# A nanobody at the helical face of NapD

The target was the periplasmic nitrate reductase chaperone NapD from Zhouia amylolytica: MPIISYLAHPYKGKKDNLVQEILRVKGCEVIPAQNEELLIVVTETSSKQEEEILKAKLDAIPSMKLLTMVSGFETPID

The starting binder was a nanobody (VHH): QVQLVESGGGLVQAGGSLRLSCAASGFTSSNYAVRWYRQAPGKEREWVAAILLNDDTTYYADSVKGRFTISRDNAKNTVYLQMNSLKPEDTAVYYCNVRESRLFGPSEDYWGQGTQVTVSA

This is the structural model for those sequences.
Amino acid sequence: MPIISYLAHPYKGKKDNLVQEILRVKGCEVIPAQNEELLIVVTETSSKQEEEILKAKLDAIPSMKLLTMVSGFETPID
Amino acid sequence: QVQLVESGGGLVQAGGSLRLSCAASGFTSSNYAVRWYRQAPGKEREWVAAILLNDDTTYYADSVKGRFTISRDNAKNTVYLQMNSLKPEDTAVYYCNVRESRLFGPSEDYWGQGTQVTVSA
Repeated sequence: MPIISYLAHPYKGKKDNLVQEILRVKGCEVIPAQNEELLIVVTETSSKQEEEILKAKLDAIPSMKLLTMVSGFETPID
Repeated sequence: QVQLVESGGGLVQAGGSLRLSCAASGFTSSNYAVRWYRQAPGKEREWVAAILLNDDTTYYADSVKGRFTISRDNAKNTVYLQMNSLKPEDTAVYYCNVRESRLFGPSEDYWGQGTQVTVSA
């Protein structure tokens, strides 16, 4: 079961919009970085295929400039 | 090679409607998203609407919600932006964009050349 962390970089001035749009996507947690124009997004899905679909949904958000994976692993939920 | 061709722009009076088309070629995957951006002279390019082609999830900028509708025709590999209740502030060059998403590695953006929309008072 993949758990992946991303750095999400909004377009200039669009950080709050991007937070709101990510919150509408099921399976995502979002943690805005303080004093930075970036967000941490954590996803948990049931398969690699589902994670690919979820990432494509995040990438489709118009205020999303760049979405970069920073860590990922597969583990059961404790 | 991905190529995007916008069409449907033109001159219309305020309150009118236009439908933009984005014809795409060179795609080998149905996981692309199609997005519309616009740029007025002297302003930054801003997003307008988007559709995710694998499940038809849509997004709209607040400034166009209720007035614009994004849709697609899978048989023609074409995405439409129906623009109703147009206002002079909608005047801009409208660009079609495709972002190819990958689980590992950076996503790639492909842009059309743009189509002019002019809304007169």

The site centered on a helical stretch of NapD, from K48 to A60, and extended through the loop around P62 into the strand carrying K65 and M69. The binder's CDR1 and CDR2 loops met the target near A60, beside the contact between framework W47 and target P62. CDR3 gathered R99, S101 and S107 around target D59 and reached toward target K48 and M69.

All structures and effects described here came from prediction and may not reflect real binding. Residues are numbered sequentially along each chain, without an antibody numbering scheme. Every mutation was made in the binder, and "the parent" means the best design at that point.

## Around target D59 and A60

The first design carried D55E+S101M. In the parent, D55 formed a salt bridge with target K57, while S101 lay against target A56 and D59 and hydrogen-bonded to the latter. The predicted outcome for engagement of the target was a large loss, and the parent stayed. The variant could not be placed reliably. Methionine may have been too bulky for the serine's niche, although the longer acid at 55 could also have contributed.

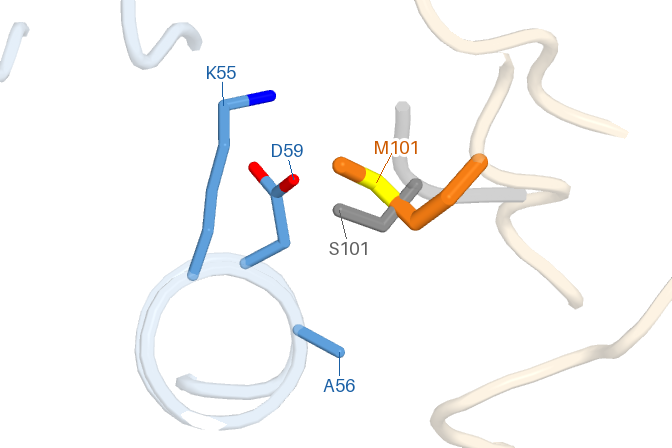
S101M laid onto the parent's pose near target K55, A56 and D59, with the old side chain gray, the new one orange and target residues blue. Throughout, dashed lines are the polar contacts of just the one model drawn; some don't hold up in repeat predictions, and the text doesn't count them.

Y59V+R102K altered a tyrosine resting on target A60, I61 and P62 and an arginine whose backbone hydrogen-bonded to target K55. With this pair, the binder was expected to bind less readily, and neither mutation was kept. No dependable pose emerged. Valine's shorter reach was a plausible cause, since lysine could in principle preserve a backbone bond.

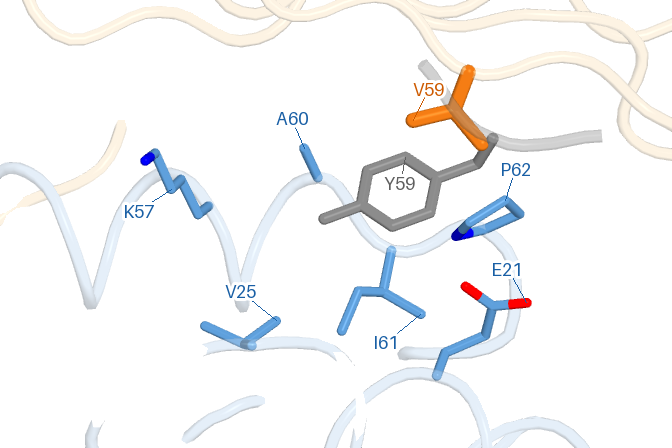
Y59V beside target E21, K57, A60, I61 and P62.

L52N+S107H replaced a leucine touching target A56, K57 and A60 and a serine hydrogen-bonded to target D59. The modeled complex suggested that the pair tightened binding, and this design became the parent.

N52 touched only target A60, whereas H107 lay against target D59 and L66 and hydrogen-bonded to the backbone of K65. Binder R99 gained a hydrogen bond to target Y11, and binder Y59 lost contact with target A60 and I61. The histidine ring may have helped by spanning helix and strand, but its effect was not separated from that of N52.

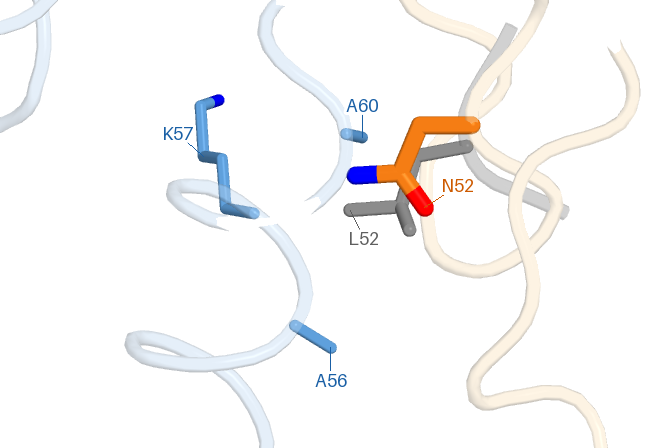
L52N beside target A56, K57 and A60.

Y59N removed the aromatic ring that now contacted target E21 and P62. For predicted binding, the mutation was very harmful, and it was discarded. N59 made no lasting contact, and binder N52 also came away from target A60. A broad ring stacks well against proline, and the short, polar asparagine probably could not support this edge of the interface.

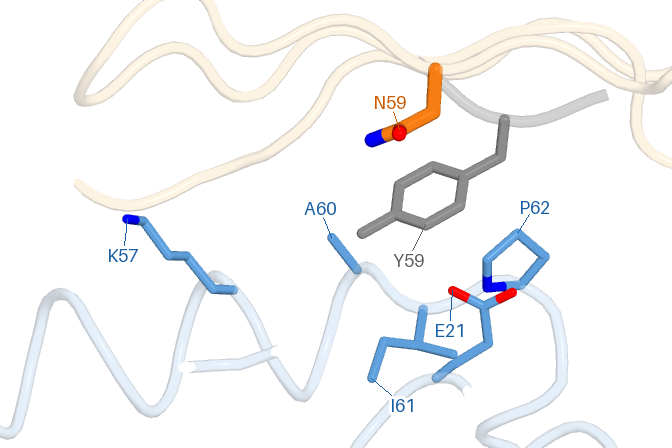
Y59N beside target E21, K57, A60, I61 and P62.

H107R exchanged the histidine that touched target D59 and L66 and bonded to the backbone of K65. Given this mutation, the binder was predicted to bind far worse, so H107 stayed. Its placement on NapD became uncertain. Arginine might seem a natural partner for an aspartate, but its long, flexible chain may have fitted poorly where a compact ring had been.

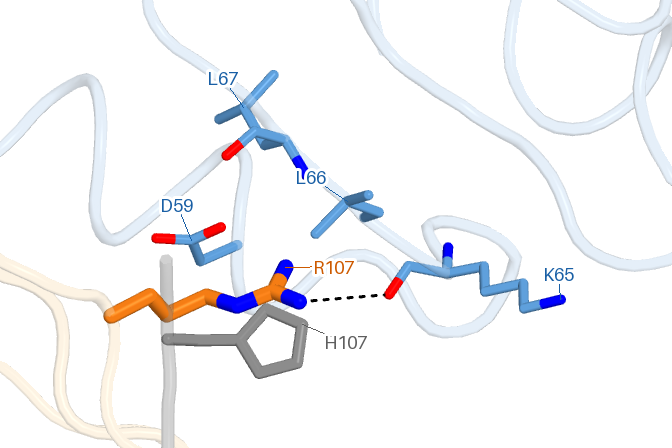
H107R near target D59, K65, L66 and L67.

N52I+S101A changed the asparagine on target A60 and the serine that touched target A56 and hydrogen-bonded to D59. The variant lost much of its predicted affinity and was set aside. It had no trustworthy pose to inspect. Alanine lacks the hydroxyl needed for the serine's bond, while branched isoleucine might have crowded the helix, and either could have been responsible.

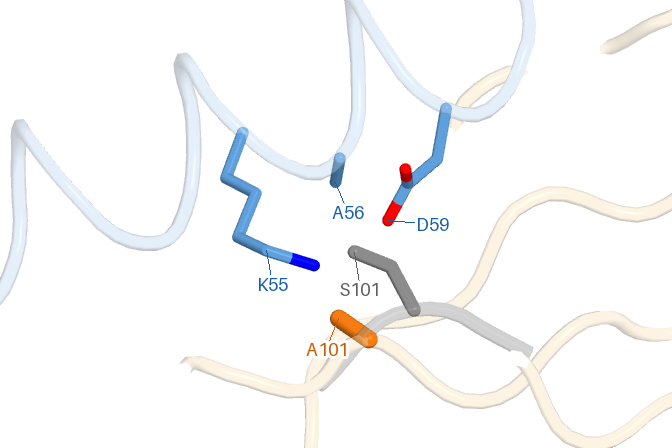
S101A near target K55, A56 and D59.

## The rim near target K57 and K55

T57V replaced a CDR2 threonine that had no persistent contact with NapD. The computed outcome for engagement was essentially no change, and the parent was retained. V57 also stayed free of the target. Swapping a hydroxyl for a methyl group preserved the side chain's shape, and its polarity apparently mattered little here.

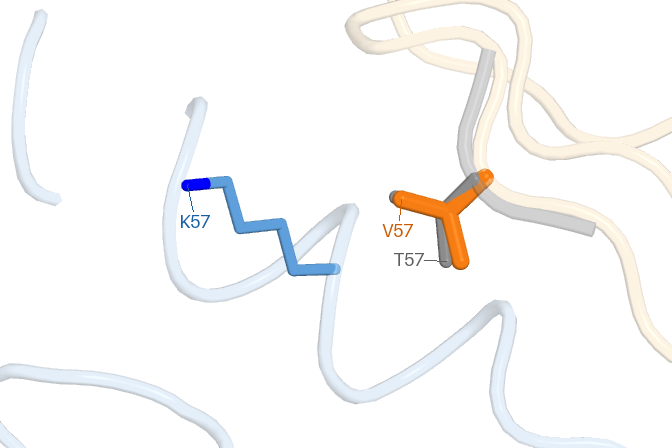
Binder mutation T57V near target K57.

G105Q added a side chain to a CDR3 glycine whose backbone hydrogen-bonded to target K55. The binder was now predicted to bind more readily, and Q105 was carried forward. The backbone bond persisted, and neighboring F104 gained a contact with target I4. Because the glutamine made no new contact itself, it may have acted by restricting a loop that glycine had left flexible.

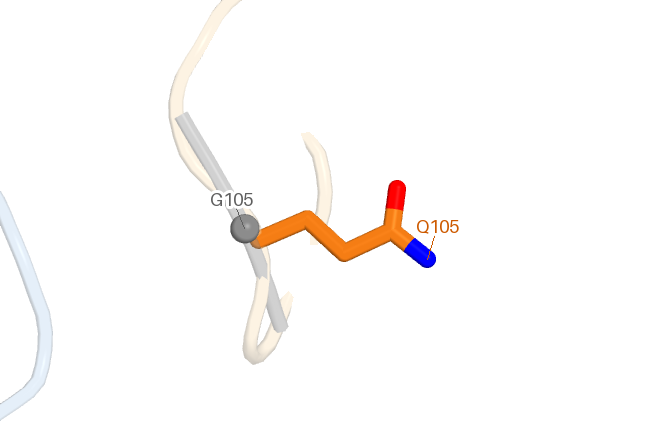
G105Q, with no target residue near enough to be drawn.

## The end of the helix and the adjoining loop

R99K+R102Q changed two CDR3 arginines. R99 had rested against target D59 and hydrogen-bonded to target Y11 and the backbones of D59 and M64, while R102 bonded through its own backbone to target K55. Modeling suggested that the pair greatly loosened binding, and the parent stood. No reliable arrangement was found. Lysine cannot reproduce arginine's fan of hydrogen-bond donors, making R99K the likelier cause, though it was not tested alone.

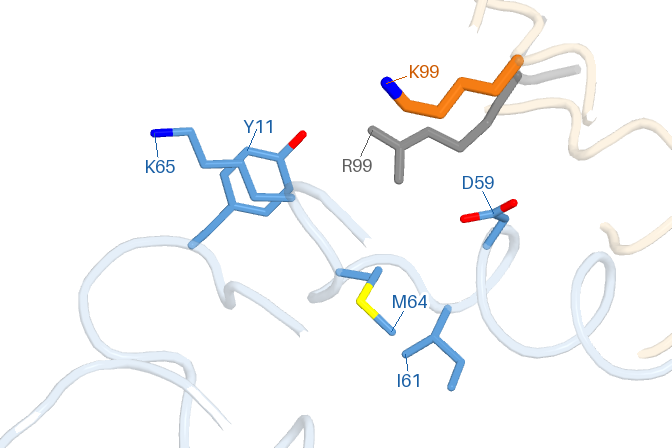
R99K laid onto the parent's pose among target Y11, D59, I61, M64 and K65.

A33N enlarged a CDR1 alanine that sat against target A60. For binding as modeled, it was severely harmful and was dropped. N33 still touched target A60, but binder N52 no longer did. Two facing alanines allow a close approach, which the larger, polar amide probably disturbed.

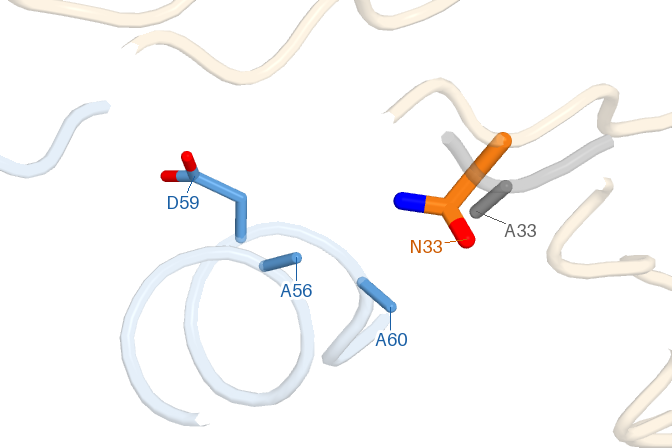
A33N beside target A56, D59 and A60.

H107T put a small hydroxyl-bearing residue in place of the ring contacting target D59, K65 and L66. With threonine there, the binder was expected to bind far worse, and the parent was kept. T107 touched and hydrogen-bonded to target D59 but no longer reached the strand, and binder R99 lost its bond to target Y11. Bonding to the aspartate apparently could not make up for those losses.

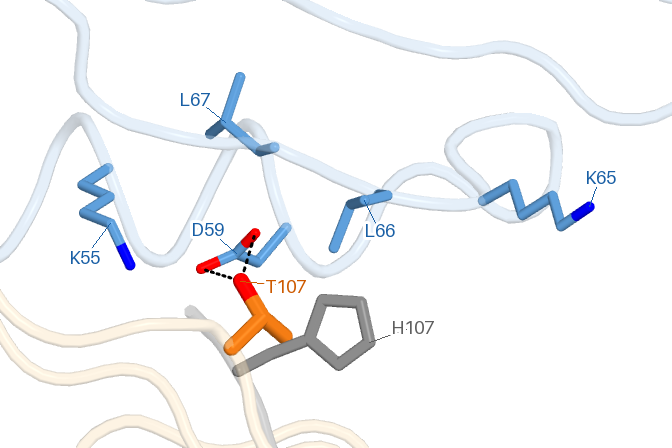
H107T near target K55, D59, K65, L66 and L67.

S101E replaced the serine tucked against target A56 and hydrogen-bonded to target D59. The variant's predicted affinity fell sharply, so S101 remained. The complex could not be modeled with confidence. Glutamate would have brought both bulk and negative charge next to the aspartate. Together with the designs containing methionine or alanine here, this suggested a need for a small hydrogen-bond donor.

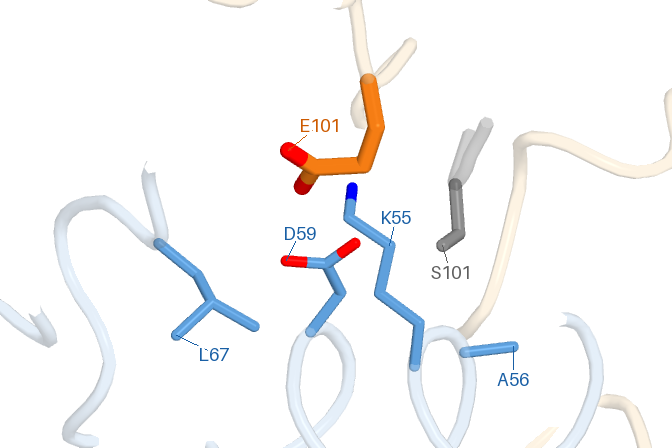
S101E laid onto the parent's pose near target K55, A56, D59 and L67.

## Along the helix near target I53

N54G+Q105G removed an asparagine that only grazed target I53 and A56 and reverted the glutamine whose backbone bonded to target K55. The predicted outcome for engagement was a loss, and both mutations were left behind. G54 had no stable contact. G105 kept the backbone bond, but binder F104 lost target I4. This mirrored the effect of G105Q and fitted the idea of a looser CDR3, although G54 might have shared the cost.

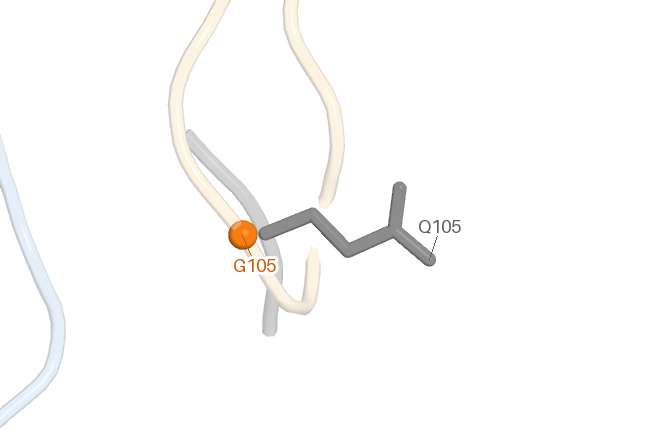
Q105G, with no target residue within drawing distance.

N31L+E108I changed a CDR1 asparagine touching target A56 and a CDR3 glutamate with no regular partner on NapD. The resulting binder was expected to bind more readily and became the parent.

L31 spread across target E52, I53 and A56, while I108 stayed off the target. The salt bridge from binder D55 to target K57, seen in the starting design, also reappeared. Leucine plausibly suited the nonpolar patch formed by target I53 and A56, but an indirect contribution from I108 could not be excluded.

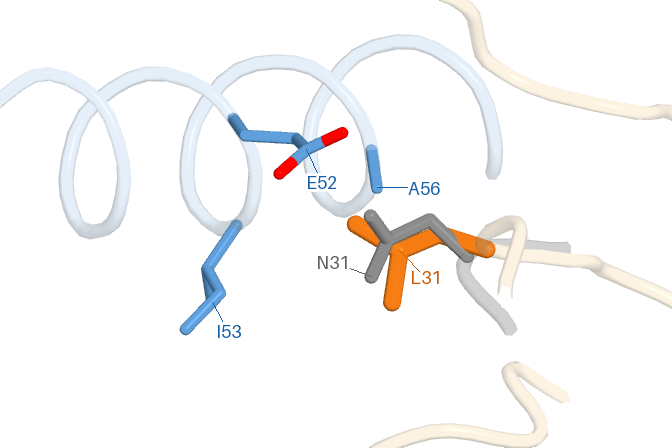
N31L beside target E52, I53 and A56.

## CDR3 and the target's strands

R102L+F104Y altered the arginine whose backbone bonded to target K55 and the phenylalanine that, in this parent, rested only on target M69. The modeled complex suggested about the same binding, and the parent stayed. L102 preserved the backbone bond, and Y104 touched target I4 and K48 as well as M69. The contacts did not explain why this wider footprint brought no benefit.

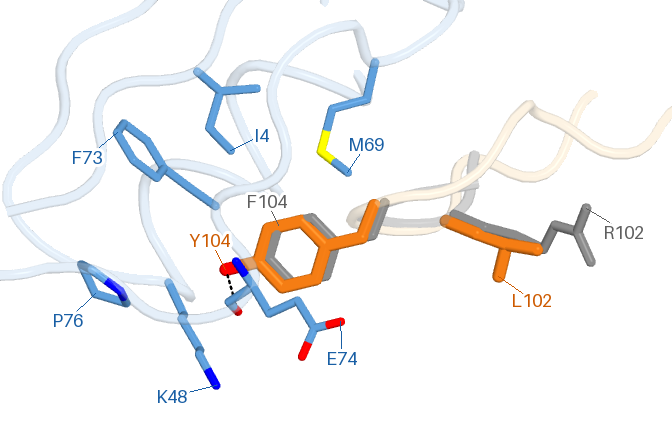
R102L+F104Y with target I4, K48, M69, F73, E74 and P76.

S30N+R102L combined the same mutation of the arginine bonded to target K55 with a change to a serine that lacked any steady contact. For predicted binding, the pair was of little consequence and was not adopted. N30 found no partner, and L102 again kept the bond. Since that interaction used the main chain, the arginine side chain appeared dispensable.

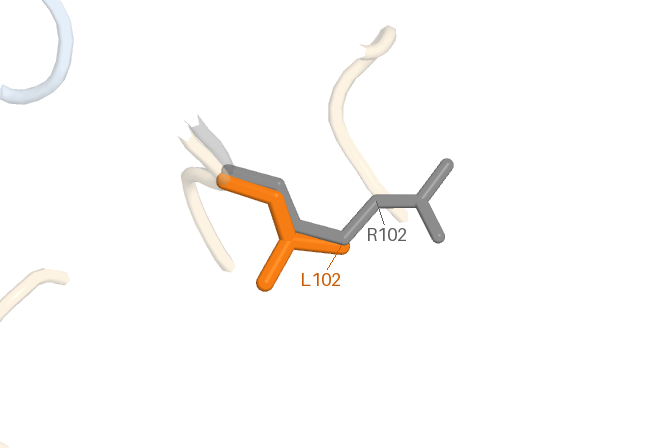
R102L, with no target residue close enough to appear.

F104L exchanged the aromatic ring on target M69 for an aliphatic side chain. Given this mutation, the binder was expected to bind much as before, and F104 was retained. L104 still touched target M69, although binder L31 lost its contact with target E52. As with tyrosine, a sizable hydrophobic surface seemed sufficient against the flexible methionine.

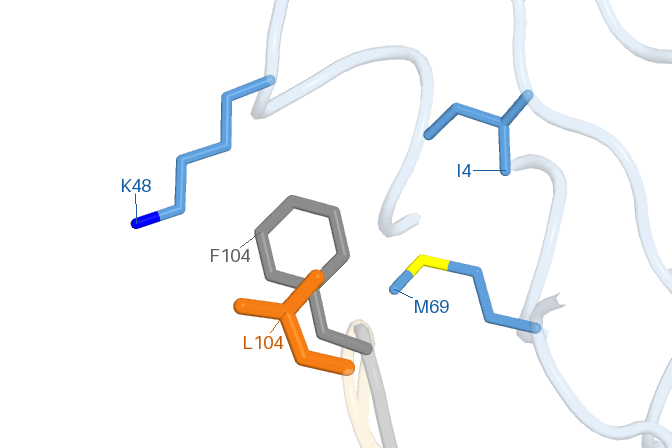
F104L near target I4, K48 and M69.

D56G+H107A trimmed a CDR2 aspartate with no sustained target contact and the histidine spanning target D59, K65 and L66. The variant lost predicted affinity and did not replace the parent.

G56 remained out of contact, and A107 touched only target D59. Binder R99 lost its bond to target Y11 while gaining one to the backbone of target K65, and binder Y59 picked up target E21. Losing the ring's reach to the strand was the likely cause, as with threonine, though D56G was not assessed separately.

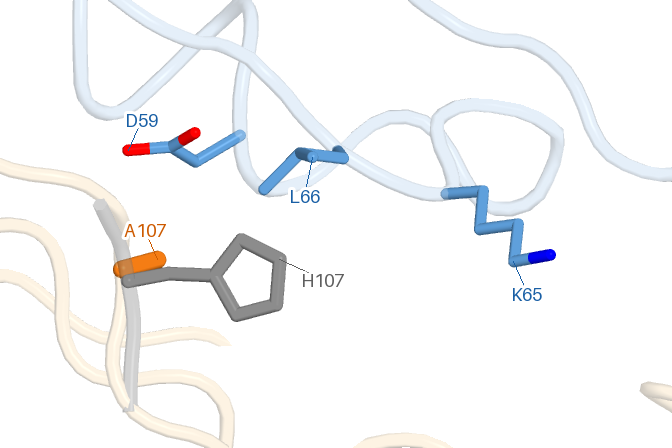
H107A near target D59, K65 and L66.

## The whole interface

The best design carried N31L+L52N+G105Q+S107H+E108I. It had a confidently modeled interface and was predicted to bind far better than the starting nanobody.

Its sequence was: QVQLVESGGGLVQAGGSLRLSCAASGFTSSLYAVRWYRQAPGKEREWVAAINLNDDTTYYADSVKGRFTISRDNAKNTVYLQMNSLKPEDTAVYYCNVRESRLFQPHIDYWGQGTQVTVSA

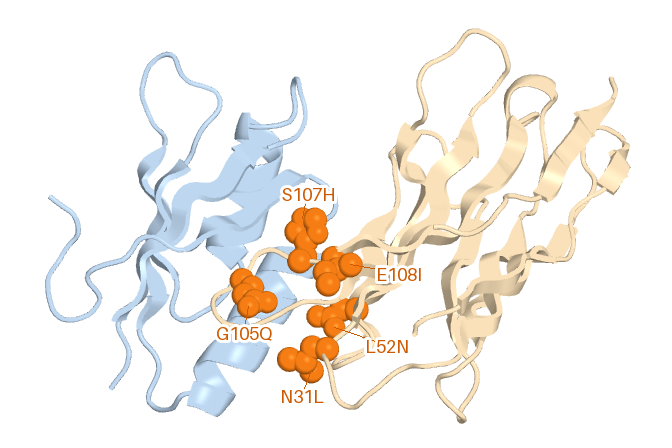
The final complex, with NapD pale blue, the binder pale orange and side chains that differ from the start as orange spheres.

The predictions favored a closely fitted set of polar CDR3 side chains around target D59. These were arginine at 99 to bond with the target's backbone and Y11, a small hydroxyl at 101, and histidine at 107 to reach target K65 and L66. Nearby, they favored a small alanine at binder position 33 against target A60 and an aromatic ring at 59 against target P62.

Farther out, they favored glutamine over glycine at binder position 105 and hydrophobic leucine at 31 along the helix, although L31, like N52 and I108, was only introduced as part of a pair. Binder positions 30, 57, 102 and 104 were more forgiving, with 104 accepting either an aromatic ring or leucine.

The changes to avoid, by these predictions, were a larger polar residue at binder position 33, loss of the ring at 59 or 107, glycine at 105, negative charge or probably any added bulk at 101, and probably the loss of the hydroxyl at 101 or the guanidinium group at 99.